Client: The target is a nitroreductase domain-containing protein.

Target sequence: MKNELFELTRRRRAVRRYQSTKIDDDIIDEIIKVGLTAPTAFKKKTVKFIVVRDKATILKIGACKIYGGSQINGADTVIVVMVDNSSEFWIEDGAIASSYLWLAAEQFNIGACWVHIRNRNGKTKTSDEEIRALLNVSGDYTVLNVMALGEKAELKKSYTENDLDYSKVEKIL

Starting minibinder: GEEELKEMKEMLKEALENGDNFGPGDKITPPMTEEDLAELKRLSDIFISGKATEETIKQILELIEKYPNAAEAYQDFKLAYEQ

In silico complex, binder last:
């Protein structure tokens, strides 16, 4: 049986090295469009994206993490994933939206990586606090993660059927 | 033996470099000490260069167990090494 969604999901990997090629603006717009369709708890529009393509600002975002910020520095585009933190399900909402962004990037053959921000340390404050201060974002939002995007500069092996752990599947028939 | 070392290297590389993670389990952890960060950098350079011994790998694993955020520091070292 042909499964186009599986062919997409098996190709999607965490890609951390990017070419200097500029991603087409229209491709970024299409990726964001998909992210905006992600479901949320209680039908609330809790997820906000800040799309950053200015290189100086991307480097400043990377500097908001004491470890792991260099993954951000090489990106063509950074999508800061922010969620209204008054929602009981703010982590779930942001994670679902980020997964949609990741799959959308892969649909256009754009490399992407989740760079975790929640509960991480910045230079003087938490990474979330430093990024929100940098971007002038209110305290009602919390940064869950950043999606770093770029034209792939590394080859990651796609998943195969042998990579699927069916021991994690139990059927009651 | 040589086969065990190869398996250990492949396992560690998968954990550190090829991890396909979102939303890792995370609690706020203190930064690494300057001494442990410098040691992780030294060990990371040995591992990246292909010169790791079983002892190198065991020492990296010990730092990862001690500091949940050591894998993020490794990513910084890997990218710096390749440039």
């Amino acid at each position: 049986m042909k499964n186009e969604l599986f062919e997409l999901t098996r190709r999607r990997r965490a890609v951390r090295r990017y070419q200097s090629t500029k991603i087409d603006d229209d491709i970024i717009d299409e990726i964001i469009k998909v992210g905006l369709t992600a479901p949320t708890a209680f039908k609330k529009k809790t997820v906000k994206f800040i799309v950053v393509r200015d290189k100086a600002t991307i480097l400043k975002i990377g500097a908001c993490k004491i470890y792991g910020g260099s993954q951000i520095n090489g990106a063509d585009t950074v999508i800061v994933v922010m969620v209204d933190n008054s929602s009981e399900f703010w982590i779930e909402d942001g994670a679902i939206a980020s997964s949609y962004l990741w799959l959308a990037a892969e649909q256009f053959n754009i490399g992407a990586c989740w760079v975790h921000i929640r509960n991480r340390n910045g230079k003087t404050k938490t990474s979330d606090e430093e990024i929100r201060a940098l971007l002038n974002v209110s305290g009602d939002y919390t940064v869950l993660n950043v999606m770093a995007l770029g034209e792939k500069a590394e080859l990651k092996k796609s998943y195969t059927e042998n990579d699927l752990d069916y021991s994690k599947v139990e059927k009651i028939l | 033996g040589e086969e065990e070392l190869k398996e250990m290297k492949e396992m560690l590389k998968e954990a550190l470099e090829n991890g396909d993670n979102f939303g890792p389990g995370d609690k706020i952890t203190p930064p690494m000490t300057e001494e442990d960060l410098a040691e992780l950098k030294r060990l990371s350079d040995i591992f990246i260069s292909g010169k790791a011994t079983e002892e190198t790998i065991k020492q990296i694993l010990e730092l990862i167990e001690k500091y949940p955020n050591a894998a993020e520091a490794y990513q910084d070292f890997k990218l710096a090494y390749e440039q």

Consultant: All structures and binding outcomes here are computed predictions, not assay measurements.

Client: What does K27L do, in a loop of the binder?

Consultant: Predicted affinity is essentially unchanged, so the starting sequence remains the working design. The lysine only grazes target N119, and leucine only grazes N119 and R120, which suggests that neither side chain contributes much.

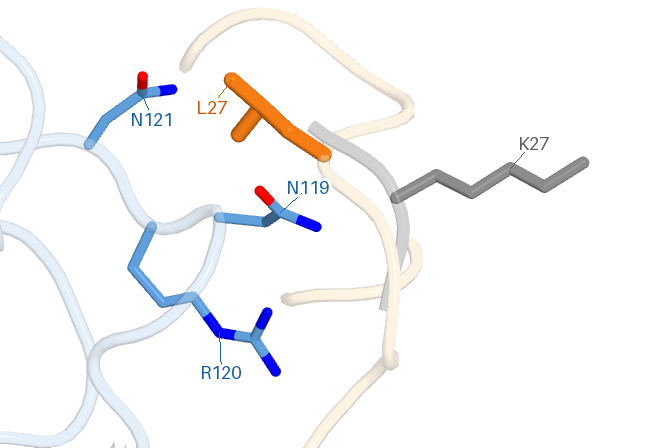
K27L near target N119, R120 and N121, with the old side chain gray, the new one orange and target residues blue. Here and below, any dashes link polar atoms that lie close in one sampled model; the description keeps to bonds found in a majority of the models.

Client: And N69E, in helix 4?

Consultant: Computed binding goes up, and this variant becomes the working design. Asparagine rests against target Y67. Glutamate keeps that contact, reaches target R120 and N121, and hydrogen-bonds to N121, which binder P31 now also touches. Its extra length, and a negative charge near an arginine, probably help.

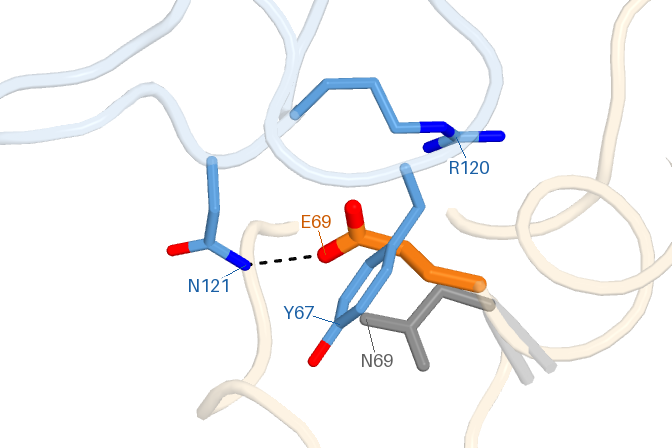
N69E with target Y67, R120 and N121.

Client: What about D76L, further along that helix?

Consultant: Predicted affinity decreases sharply. Aspartate sits against target G68 and hydrogen-bonds to the G68 and S70 backbone and the S70 side chain. The variant has no reliably modelled pose, but a leucine side chain cannot make those bonds, which is the likely problem.

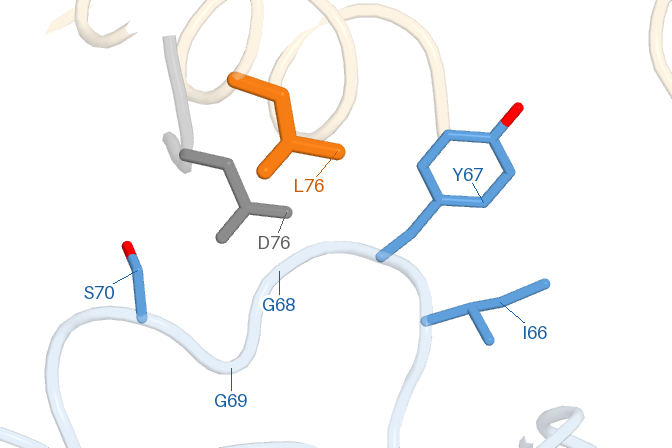
D76L with target I66, Y67, G68, G69 and S70.

Client: How does M32W fare, in the loop?

Consultant: It is predicted to be severely damaging. Methionine lies against target Y67 while its backbone hydrogen-bonds to that residue. The variant cannot be placed with confidence, so it is only an inference that the large, rigid ring fits badly.

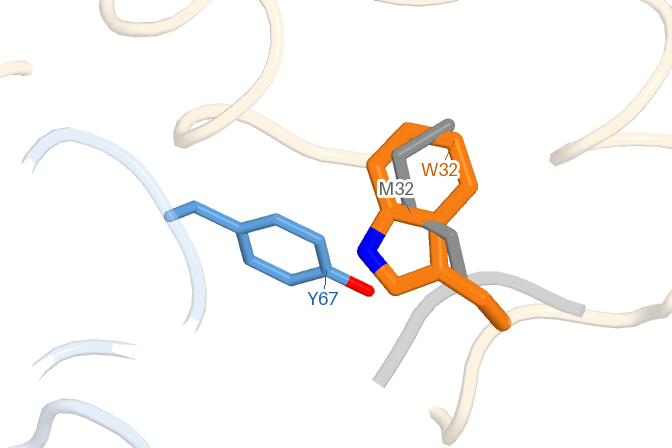
M32W beside target Y67, with the variant laid onto the earlier design's pose.

Client: And T29M, in the same loop?

Consultant: Computed binding goes down. Either residue hydrogen-bonds to target N121 through its backbone, but neighbouring binder I28 loses its packing against N121. The branched threonine may help hold the loop in shape.

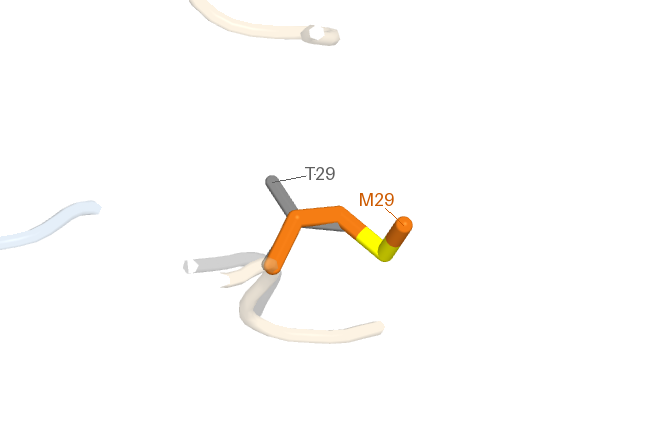
T29M, with no target residue close enough to be drawn.

Client: What happens with the loop substitution D26N?

Consultant: It is predicted to be tolerated, without a gain, so D26 stays. Both residues make a backbone hydrogen bond to target N119, an interaction that needs no side-chain charge.

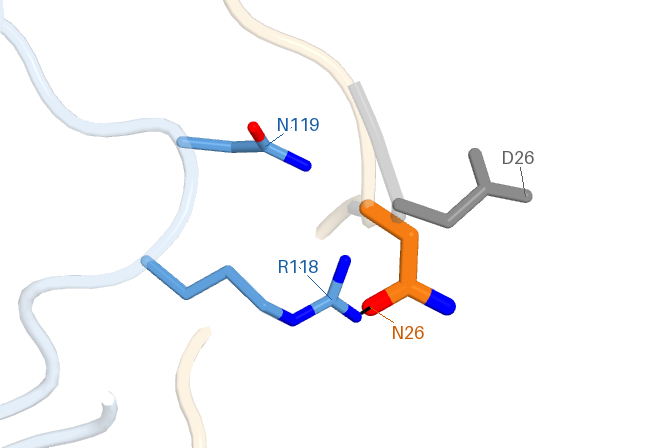
D26N with target R118 and N119.

Client: What about D76T?

Consultant: This is predicted to weaken binding greatly. Threonine touches and hydrogen-bonds to target S70, but the bonds to the G68 and S70 backbone disappear. Binder E72 also loses contacts with target Y67 and G68, and binder Q75 with target Q71. A hydroxyl apparently cannot replace a carboxylate that accepts several hydrogen bonds at once.

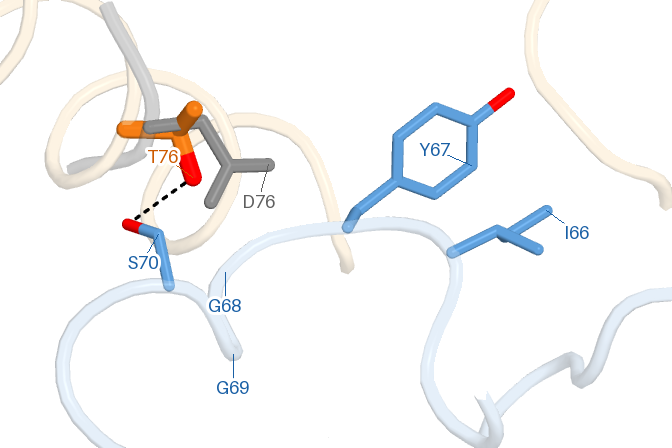
D76T with target I66, Y67, G68, G69 and S70.

Client: And D20M, early in the loop?

Consultant: Predicted affinity increases, and D20M joins N69E in the working design. Aspartate forms salt bridges with target R12 and R13 and hydrogen bonds to Y159 and the A14 backbone. Methionine instead settles against target W102 and W114. Binder Q75 gains a hydrogen bond to target R16 and binder P31 meets target Y67, while binder N18 and P24 lose backbone bonds. Hydrophobic packing on the tryptophans, with these adjustments, seems to outweigh the lost polar contacts.

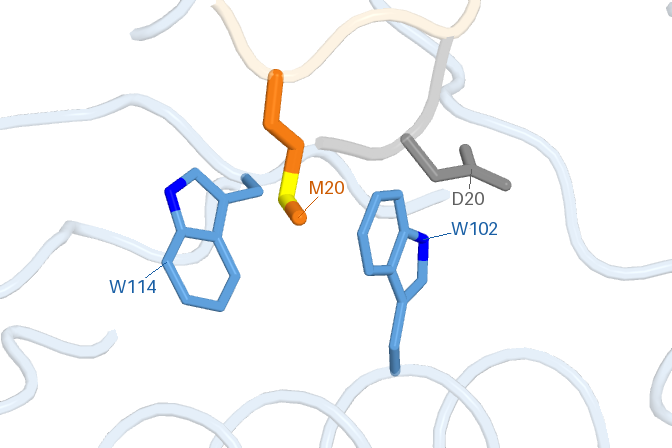
D20M with target W102 and W114, the old binder laid onto the new pose.

Client: What does G25S+L79F do, in the loop and helix 4?

Consultant: Computed binding holds level, and neither substitution is kept. Phenylalanine covers the same target residues as leucine: R16, R17, S70 and Q71. Serine retains glycine's backbone bond to target N119 but not to R118, and binder Q75 loses its bond to target R16. The larger ring finds no new partner.

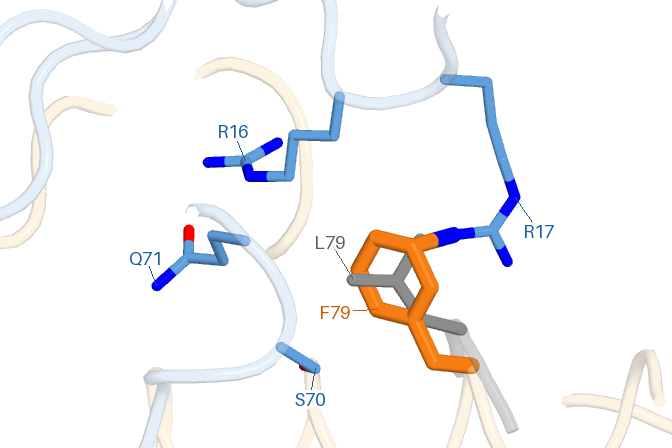
L79F with target R16, R17, S70 and Q71.

Client: And M20G+D45Q, the latter in helix 2?

Consultant: The pair is predicted to be tolerated, leaving the working design as it is. Glycine gives up the tryptophan packing, and binder F22 loses contact with target H116. However, binder E17 gains salt bridges to target R16 and K156, and binder P24 a backbone bond to target R120, which may compensate. Position 45 has no consistent target contact either way.

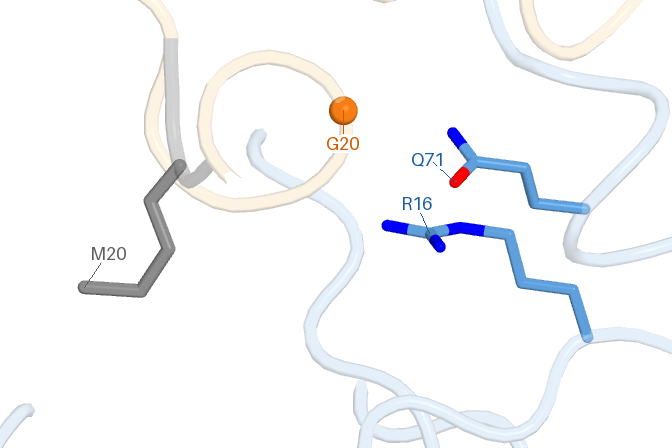
M20G with target R16 and Q71, the old binder laid onto the new pose.

Client: How about M20E+P31I, both in the loop?

Consultant: That variant is a poorer predicted binder. Glutamate leaves the tryptophans for a salt bridge to target R12 and a bond to the A14 backbone, resembling the original aspartate. Isoleucine keeps proline's contacts with target I66 and N121 but loses Y67, and binder E69 loosens its hold on N121. Either substitution could be responsible.

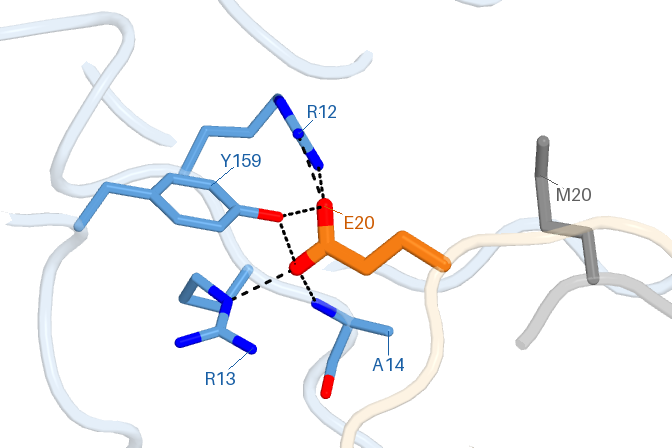
M20E with target R12, R13, A14 and Y159, the old binder laid onto the new pose.

Client: What about M20L+D76Q?

Consultant: Computed binding goes down steeply, and no trustworthy pose emerges. Leucine preserves the hydrophobic character of position 20, whereas glutamine is longer than aspartate and uncharged. Given the earlier substitutions at 76, disrupted bonding to target G68 and S70 is the likelier cause, though this pair does not isolate it.

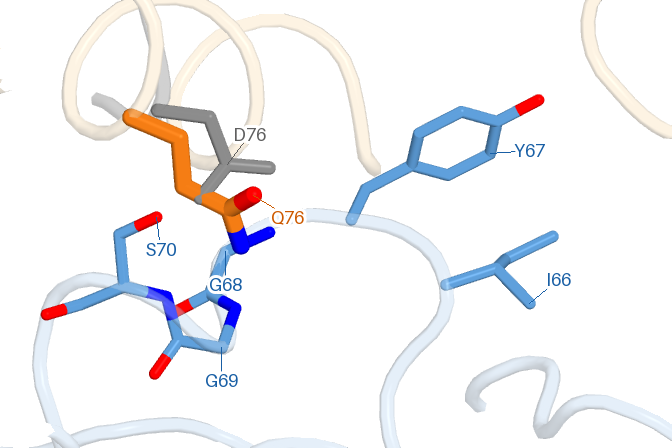
D76Q with target I66 through S70, the variant laid onto the earlier design's pose.

Client: And P31L alone?

Consultant: It is predicted to be very damaging. Like isoleucine, leucine touches target I66 and N121 but not Y67. Binder M32 loses its backbone bond to Y67, binder E72 its packing there, and binder I28 its contact with N121. Proline's ring restricts the backbone and may position the surrounding loop.

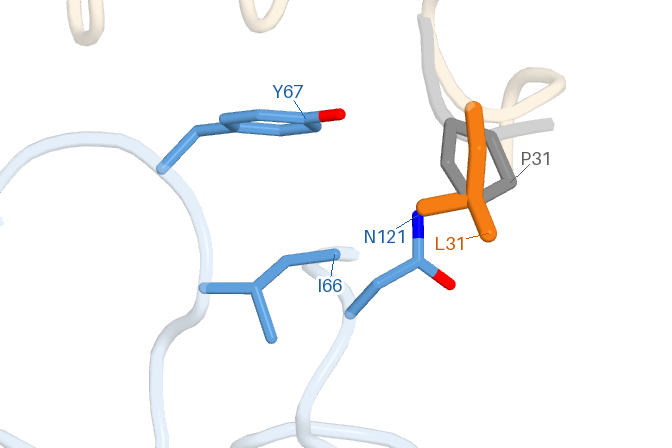
P31L with target I66, Y67 and N121.

Client: What comes of E17W+K27S, in helix 1 and the loop?

Consultant: Predicted affinity decreases by a wide margin. Tryptophan keeps the backbone bond to target R16, adds packing against R16 and E154, and hydrogen-bonds to E154 and K156. Serine, like lysine, only brushes target N119, and binder Q75 loses its packing against target Q71. These contacts do not readily explain so large a drop.

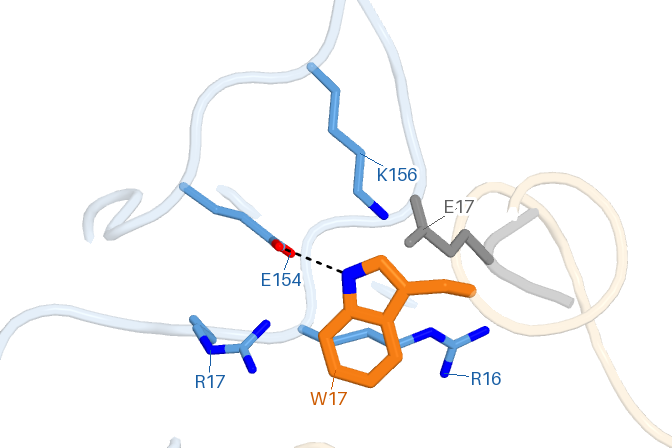
E17W with target R16, R17, E154 and K156.

Client: And D26Q?

Consultant: It gives a much poorer predicted binder. Aspartate has only marginal contact with target R118 and N119 in the working design, while glutamine makes a backbone bond to N119, so the contacts leave the result unexplained. With asparagine tolerated in an earlier design, length may matter more than charge.

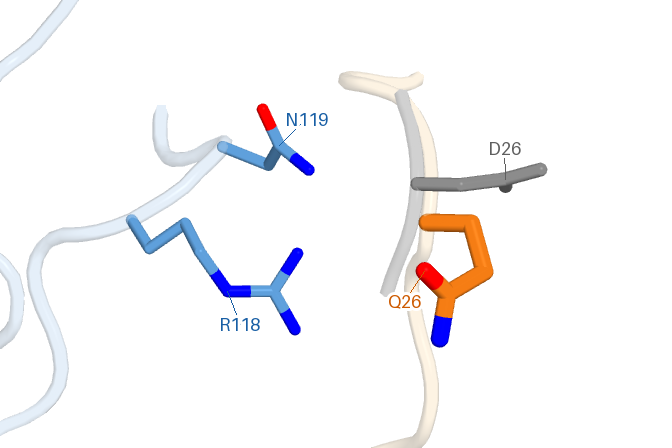
D26Q with target R118 and N119.

Client: What does P24F+G25S do, in the loop?

Consultant: The pair is predicted to strengthen binding, and both enter the working design. Neither new residue contacts the target consistently. Glycine's backbone bonds to target R118 and N119 vanish, as does binder P31's contact with target Y67, but binder F22 gains a backbone bond to target R120. Replacing proline and glycine plausibly reshapes the loop, though neither substitution can be credited alone.

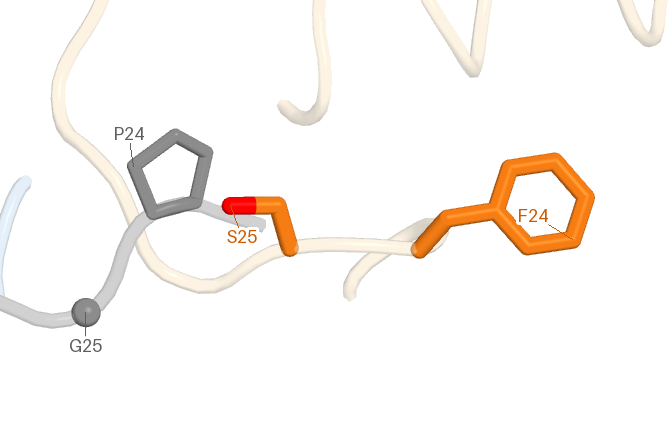
P24F+G25S, the old binder laid onto the new pose, with no target residue close enough to be drawn.

Client: And S25E+P68Q, in the loop and helix 4?

Consultant: Computed binding goes down heavily, so neither is kept. Beforehand, S25 has no lasting target contact and P68 only skims target R120. The variant has no dependable pose to explain the loss, although altered loop or helix geometry is possible.

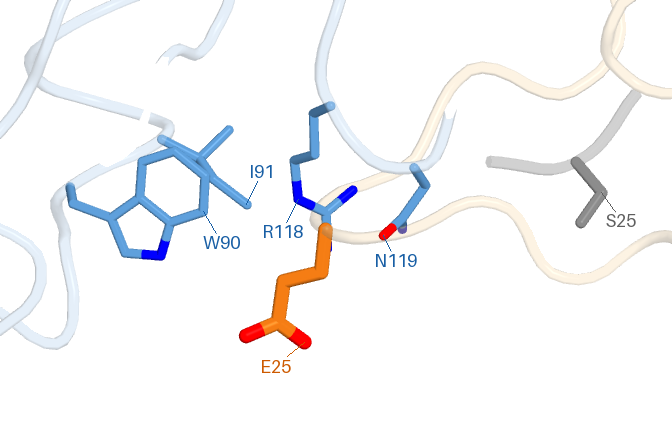
S25E with target W90, I91, R118 and N119, the variant laid onto the earlier design's pose.

Client: Which design is best overall?

Consultant: The one carrying D20M+P24F+G25S+N69E. It is a far better predicted binder than the start, with a confidently modelled interface.

Its sequence: GEEELKEMKEMLKEALENGMNFGFSDKITPPMTEEDLAELKRLSDIFISGKATEETIKQILELIEKYPEAAEAYQDFKLAYEQ

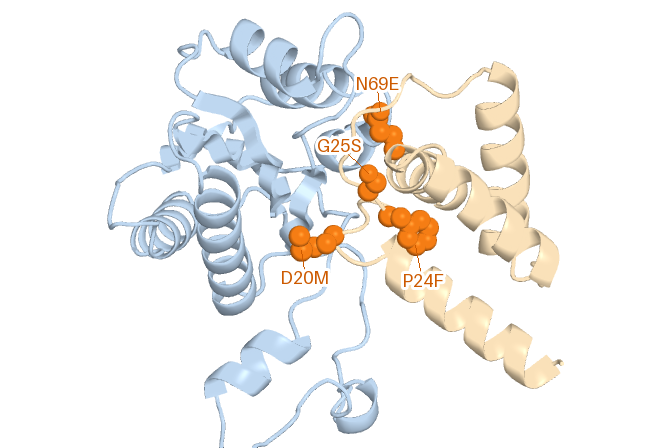
The final complex, with the target pale blue, the binder pale orange and side chains that differ from the start as orange spheres.

Client: What does this target want from a binder?

Consultant: In helix 4, the predictions favor aspartate at 76, bonding to target G68 and S70, and glutamate at 69, reaching target Y67, R120 and N121. Binder E72 pairs with target K65 and R120, while binder M32, L37 and A73 supply nonpolar packing around Y67. Leucine at 79 covers target R17, S70 and Q71, and phenylalanine appears acceptable there.

In the loop, they favor methionine over aspartate at 20, against target W102 and W114, although a variant with glycine holds level. Binder F22 adds aromatic packing against target W114 and H116. They also favor the binder's F24 and S25 together, a short polar residue at 26, threonine at 29 and proline at 31, probably for the shape these give the loop.

The predictions argue against replacing binder D76 or P31, putting tryptophan at 32 or lengthening residue 26 to glutamine. Extra contacts alone, as in the variant with W17, do not ensure higher predicted affinity.